# Shaping a helical minibinder against a hemerythrin domain protein

The target is a hemerythrin domain-containing protein from Rhizobiaceae. The binding site is a largely helical surface that mixes nonpolar and charged side chains, with a loop along one edge. The binder is a 63-residue minibinder with two helices. All structures and binding effects here are computed, not measured, and may be mistaken.

Target sequence: MIAAAFGYLTPVEGALFQEAIDVAVVLNALRALGPPVSFAMTSPRLSNEDLQRLEAEHKALADLVDDIGMTADRLKRLPLEEAMDELERLDRGLRDRLLPHEKKDEQVYAQLLQKKAAPDILAGMSRTHMEIQRQIHNLAVMRKAFDGKAPTETQLNEIQRLLHGLEAITRLHFAQEEEIYRSLEVE

Starting binder: SPAAAAALFLVEIKLPLIKRVKERLEERKANDPDGDEALYSYVRNVVATALRHTEETLYILSN

In silico complex, binder last:
């Protein structure tokens, strides 16, 4: 937000931020309309405990998500050895902390989809989980392709673009996921 | 890439959500036509604004 106000974001990055705001507002409108009349008595629900768990998990991952963007911003400015160390640390954090969170949430969404709770939205969220997982995998593959050698400028550019995209989609996904959980919560 | 992320977000998340909101609005209006007009107007404005922003994003992605 502040960076966009000072013109530091690309037009595409600014558009992603606007899209996240739009989804939050549209989700709030959905909540204000209430549950479907046909689903009011039989709809599968998420508990307030489920929402609090999700929010706590996202809070615990906030530093890792911030690290994605900071590493991307610094990747080509740091001395190469420091850049590679930061990238290795980030890759480990993504695999050890973010990926398990995404896989756990996918299990929840699969169960809700079987019960036909909000099928279009949950199917879309499940595809986003898969895309995040794919990008984490792609980072590991790109790093392995260095094969102990210094990465080329092209390889650094590709990784930088991947990291900026991953940060954006992960932040949007977390925010949207919390709003969807609120729309499915039983009061 | 950021462009790929935006396109995926629109197709998989935002547009299906807007469709869901429009369907829920029509259902509620059918069951409570004399109901909360301020709420209905708010929801229509939210949908219209979100769709306009989608068009702006598509323009940015195409350029």
């Amino acid at each position: 937000m502040i960076a966009a106000a000072f013109g530091y974001l690309t037009p595409v990055e600014g558009a992603l931020f606007q899209e996240a705001i739009d989804v939050a507002v549209v989700l709030n409108a959905l909540r204000a309309l209430g549950p479907p009349v046909s689903f009011a008595m039989t709809s599968p629900r998420l508990s307030n405990e489920d929402l609090q768990r999700l929010e706590a998990e996202h809070k615990a991952l906030a530093d890792l998500v911030d690290d994605i963007g900071m590493t991307a911003d610094r990747l080509k400015r740091l001395p190469l050895e420091e850049a590679m160390d930061e990238l290795e640390r980030l890759d480990r954090g993504l695999r050890d902390r973010l990926l398990p969170h995404e896989k756990k949430d996918e299990q929840v969404y699969a169960q809700l989809l079987q019960k036909k709770a909000a099928p279009d939205i949950l199917a879309g969220m499940s595809r986003t989980h898969m895309e995040i997982q794919r990008q984490i995998h792609n980072l590991a593959v790109m790093r392995k392709a260095f094969d102990g050698k210094a990465p080329t400028e092209t390889q650094l550019n590709e990784i930088q673009r991947l990291l900026h995209g991953l940060e954006a989609i992960t932040r949007l996904h977390f925010a949207q996921e919390e709003e969807i959980y609120r729309s499915l919560e039983v009061e | 890439s950021p462009a790929a992320a935006a396109a995926l977000f629109l197709v998989e998340i935002k547009l299906p959500l807007i469709k869901r909101v429009k369907e829920r609005l029509e259902e509620r209006k059918a069951n409570d036509p004399d109901g909360d007009e301020a709420l209905y107007s708010y929801v229509r404005n939210v949908v219209a604004t979100a769709l306009r922003h989608t068009e702006e994003t598509l323009y940015i992605l195409s350029n």

Every substitution is in the binder, and each trial is built on and compared with the best design so far, the current lead.

## The acidic patch and the edges of the site

Trial 1 changes A to E at position 5, L to M at position 25 and H to R at position 53. In the first helix, A5 grazes target G165 and I169, and L25 rests on target L33. In the second, H53 lies against target Q18 and hydrogen-bonds to D22. The combination is expected to enhance affinity and becomes the current lead. R53 forms a salt bridge with D22, M25 stays on L33, and E5 sits near the like-charged target E131. The new charge pair may help, but no substitution is tested alone.

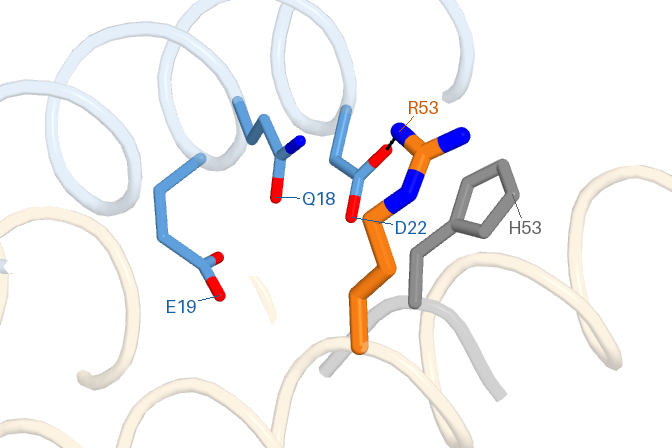
H to R at position 53 beside target Q18, E19 and D22, with the old side chain gray, the new one orange and target residues blue. In every panel, a dashed line is a polar contact in that particular model; the description keeps to bonds found in a majority of the models.

Trial 2 changes M to Y at position 25 and E to L at position 27. M25 contacts target L33, while E27 hydrogen-bonds to target S38 and the backbone of V37. The prediction hardly moves, and the lead stays. Y25 only brushes L33, and L27 trades the hydrogen bonds for contact with target P36, suggesting that those bonds are replaceable.

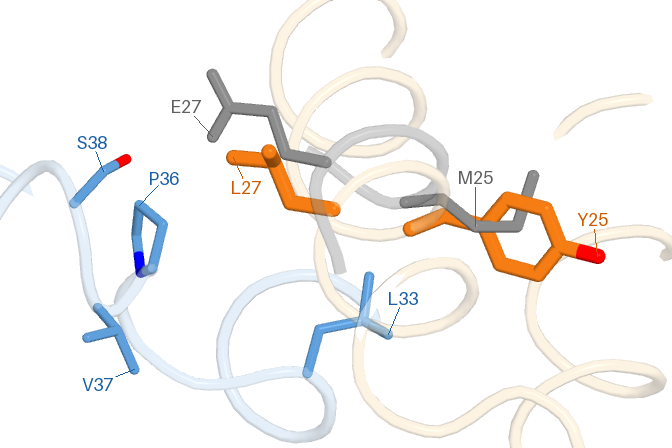
E to L at position 27 and M to Y at position 25, with target L33, P36, V37 and S38.

Trial 3 changes E to P at position 5, near target E131, and R to H at position 53, which pairs with target D22. This variant comes out behind in the prediction and is dropped. P5 contacts target G165 and I169, and H53 returns to a hydrogen bond with D22. Losing the salt bridge could matter, as could placing proline in a helix.

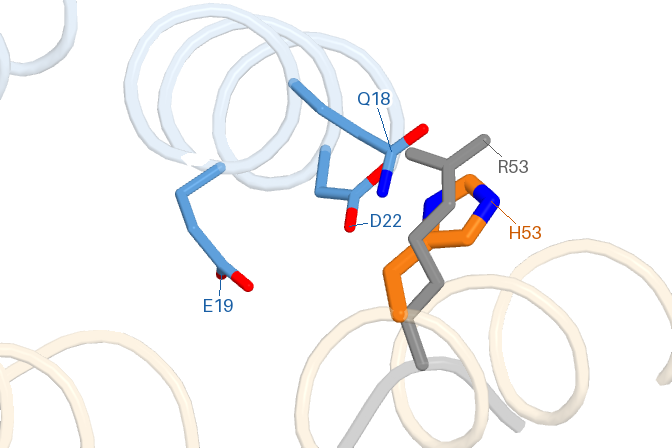
R to H at position 53, with target Q18, E19 and D22.

## Nonpolar contacts along both helices

Trial 4 changes I to A at position 60, near the end of the second helix, where isoleucine lies against target P11 and V12. The substitution is predicted to diminish binding sharply and is discarded. No reliable bound arrangement emerges. Alanine is probably too small to cover this nonpolar patch.

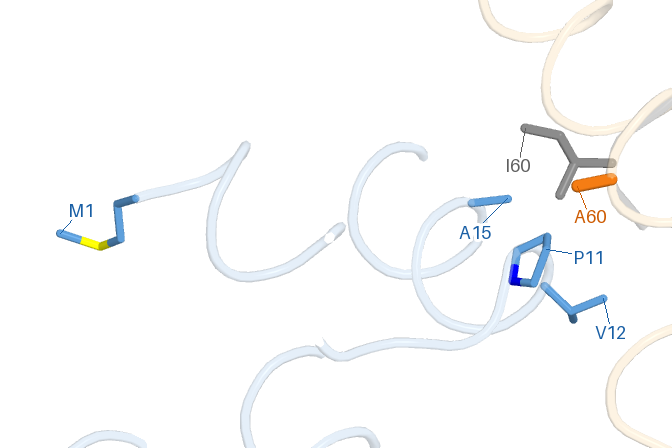
I to A at position 60, with target M1, P11, V12 and A15.

Trial 5 changes A to F at position 7 and L to M at position 17, both in the first helix. A7 touches target L16, and L17 touches target L27. The pair is strongly disfavored by the calculation, so the lead stands. The binder's placement becomes uncertain. Phenylalanine may crowd a space suited to alanine, or methionine may fit less well than leucine.

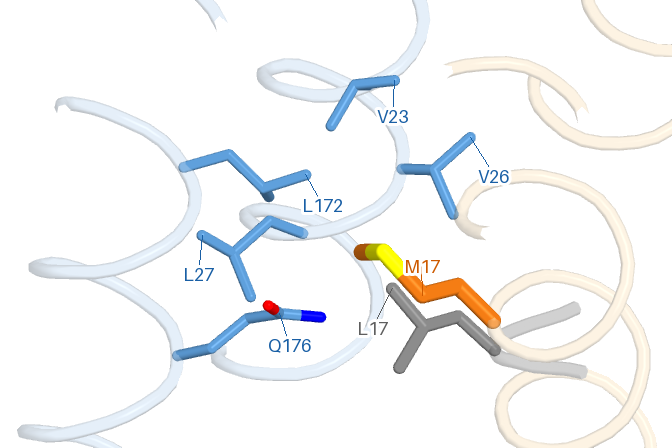
L to M at position 17, with target V23, V26, L27, L172 and Q176.

Trial 6 changes R to Y at position 20, where arginine lies across target L30 and I121. This is expected to enhance affinity greatly, and the variant becomes the current lead. Y20 keeps both contacts, reaches target A118, I180 and S183, and hydrogen-bonds to S183. An aromatic ring likely suits these nonpolar surroundings better than a charge does, while the hydroxyl finds a polar partner.

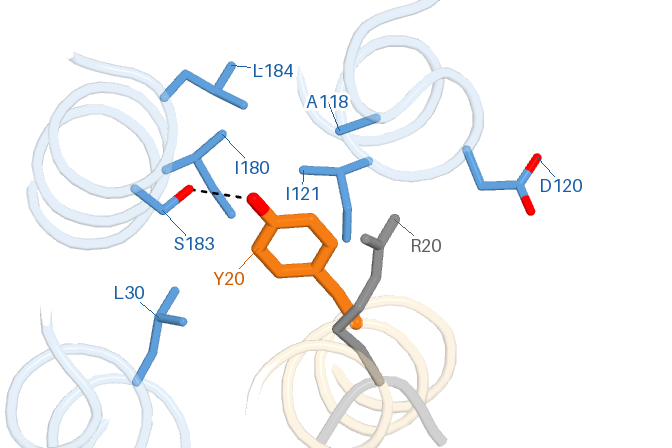
R to Y at position 20, with target L30, A118, D120, I121, I180, S183 and L184.

## The two ends of the interface

Trial 7 changes R to D at position 28 and I to L at position 60. R28 hydrogen-bonds to the backbone of target L33, and I60 contacts target P11, V12 and A15. The design comes out ahead in the prediction, and both substitutions join the lead. D28 sits against target V37 and hydrogen-bonds to its backbone, L60 retains only P11, and binder Y40 and V43 gain contacts with target L33 and A29. The binder may settle better near the loop, though the source of the gain is unresolved.

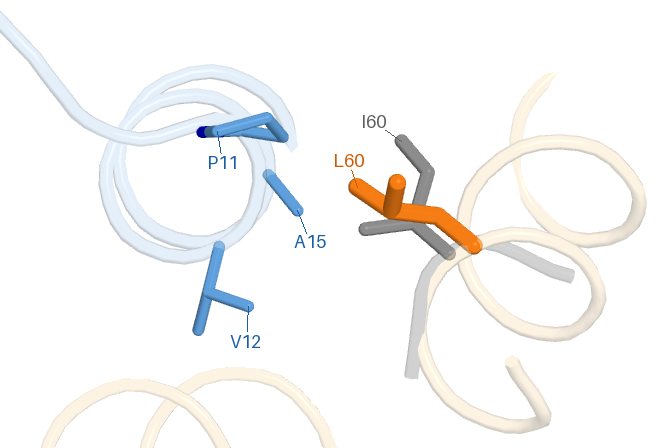
I to L at position 60, with target P11, V12 and A15.

Trial 8 changes A to V at position 3, I to V at position 18 and R to M at position 53. A3 skims target V12, E13, L16 and R161, I18 touches target V26, and R53 contacts Q18 and pairs with D22. Predicted affinity is essentially unchanged, and the lead is kept. V3 fits more closely against its neighbors, V18 still reaches V26, and M53 keeps Q18 but loses the salt bridge. Gains and losses may cancel, or all may be small.

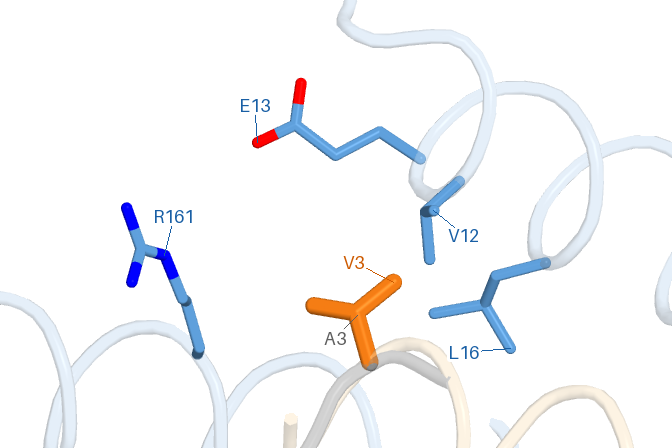
A to V at position 3, with target V12, E13, L16 and R161.

Trial 9 changes D to N at position 32, in the binder's loop, against target V37. The calculation has no clear preference, so D32 stays. Asparagine makes the same contact, suggesting that the charge matters little here.

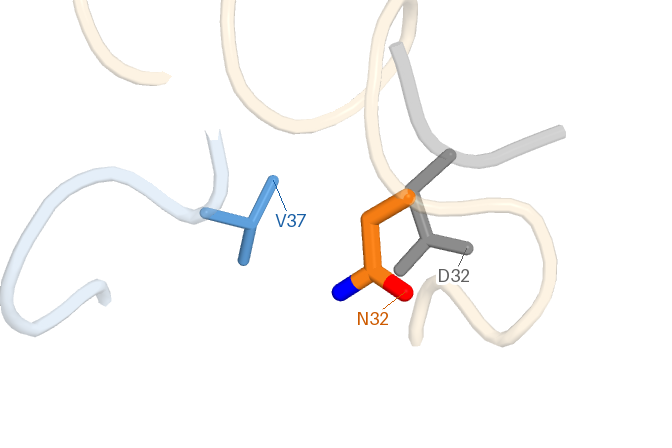
D to N at position 32, with target V37.

Trial 10 changes D to A at position 28, where aspartate touches target V37 and bonds to its backbone. The result is a predicted tie, and D28 remains. Alanine has no lasting target contact, while binder R24 picks up contacts with target L30 and S183. The aspartate's hydrogen bond thus seems dispensable, and a doubtful explanation for trial 7.

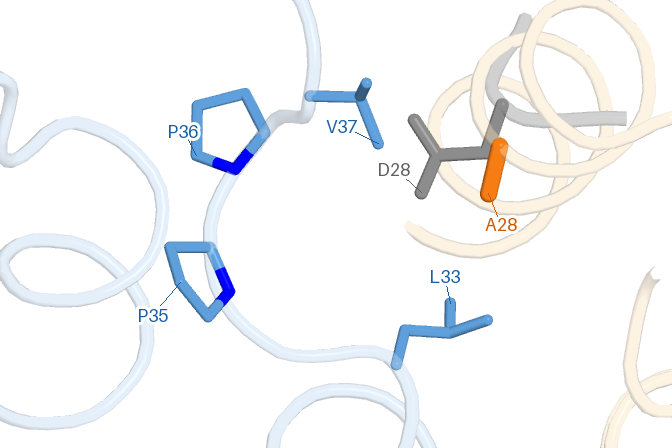
D to A at position 28, with target L33, P35, P36 and V37.

## The middle of the binding face

Trial 11 changes V to N at position 46, in the second helix, against target V25, V26 and A29. This is expected neither to help nor to hurt, and it is not adopted. N46 keeps only V25, while binder N31 and Y42 gain contacts with target V37 and A32, possibly compensating.

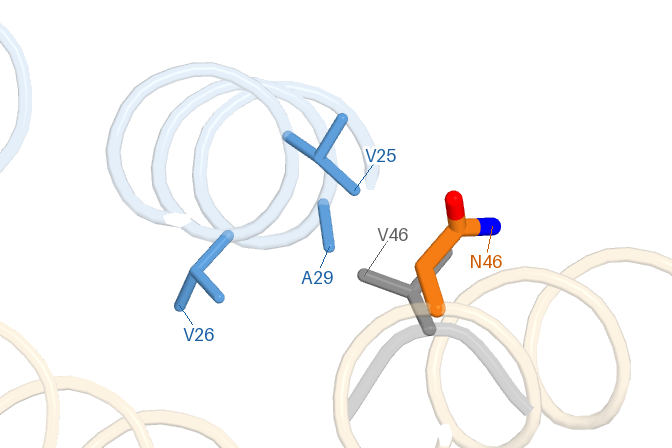
V to N at position 46, with target V25, V26 and A29.

Trial 12 changes R to K at position 53, where arginine contacts target Q18 and pairs with D22. The variant draws level in the prediction, leaving the lead in place. Lysine touches Q18 without forming the salt bridge. As with methionine in trial 8, the bridge appears optional in this lead, which cautions against using it alone to explain trials 1 and 3.

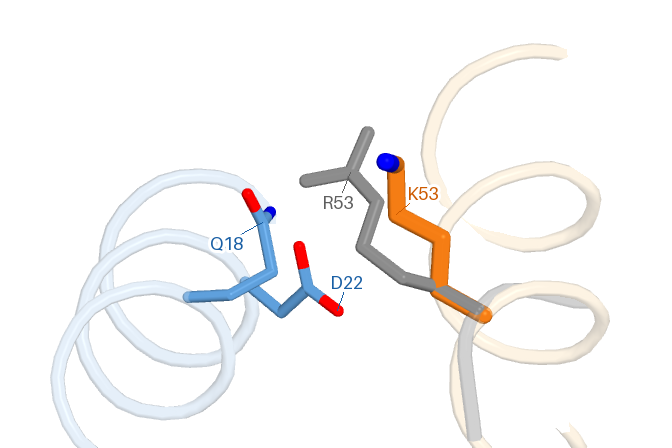
R to K at position 53, with target Q18 and D22.

Trial 13 changes I to H at position 13, M to Y at position 25 and Y to L at position 42. I13 lies on target G124, M25 on L33, and Y42 on A29, with a hydrogen bond to target N28. Together these are expected to reduce affinity severely, and none is kept. H13 contacts target V23 and hydrogen-bonds to T128 and Q176, Y25 stays on L33, and L42 loses steady contact. The salt bridge that binder E5 makes with target R134 in the lead also disappears. Since Y25 was tolerated in trial 2, likelier causes are a polar ring wedged in at position 13 or the lost contacts at 42.

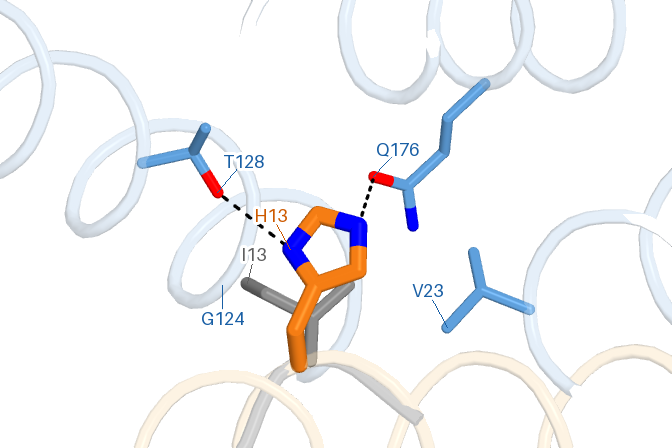
I to H at position 13, with target V23, G124, T128 and Q176.

Trial 14 changes Y to F at position 42, beside target N28 and A29, and L to R at position 61, against target V12. Predicted binding holds about steady, and the lead is retained. F42 keeps A29 without the hydrogen bond to N28, and R61 has no stable partner. Neither the hydroxyl nor the leucine contact seems essential.

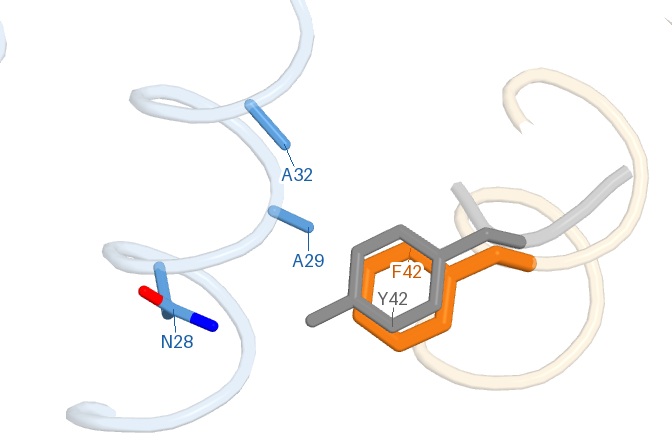
Y to F at position 42, with target N28, A29 and A32.

Trial 15 changes F to Y at position 9, where the ring nestles among target R127, T128, E131 and I169. The substitution is expected to hurt and is set aside. Y9 hydrogen-bonds to T128 and still touches I169, but loses R127 and E131. Binder E5 also loses its bridge to target R134, and binder L10 its contact with target L172. Accommodating the hydroxyl probably shifts the ring and its neighbors.

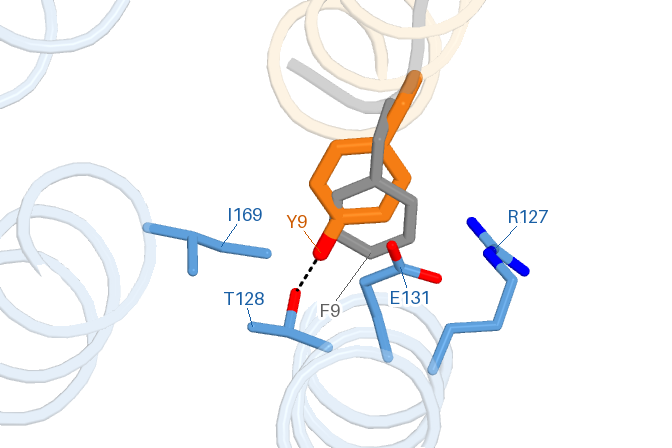
F to Y at position 9, with target R127, T128, E131 and I169.

## What the target asks of a binder

The best design is the lead from trial 7, carrying E5, Y20, M25, D28, R53 and L60. It is predicted to bind far better than the starting design, with a confidently modelled interface.

Final binder: SPAAEAALFLVEIKLPLIKYVKERMEEDKANDPDGDEALYSYVRNVVATALRRTEETLYLLSN

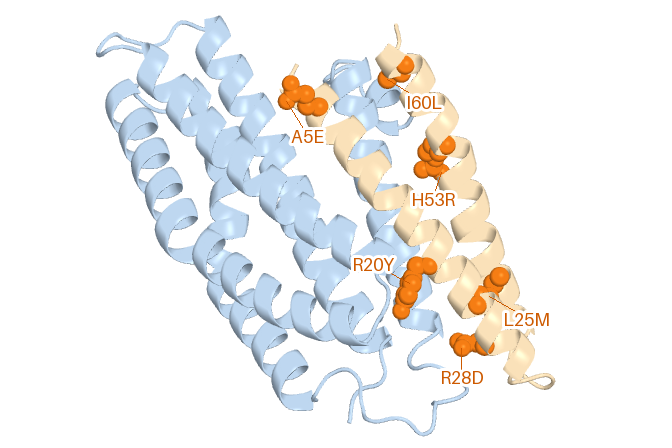
The final complex, with the target pale blue, the binder pale orange and side chains that differ from the start as orange spheres.

The predictions most clearly favor tyrosine at binder position 20, filling the nonpolar patch around target L30, I121 and I180 and bonding to S183. They also favor phenylalanine over tyrosine at 9, and a sizable aliphatic side chain at 60 against target P11. Evidence from combined substitutions supports keeping A7, I13, L17 and an aromatic ring at 42, though less firmly.

In the model, binder K14 and R53 complement the target's acidic patch at E19 and D22, and E5 pairs with target R134. K14 is untested, and positions 28, 32, 46, 53 and 61 tolerate the right replacements with little predicted change. The calculations argue against shrinking position 60 to alanine, and against adding polar groups near target T128, where new hydrogen bonds come with lost packing and weaker predicted binding.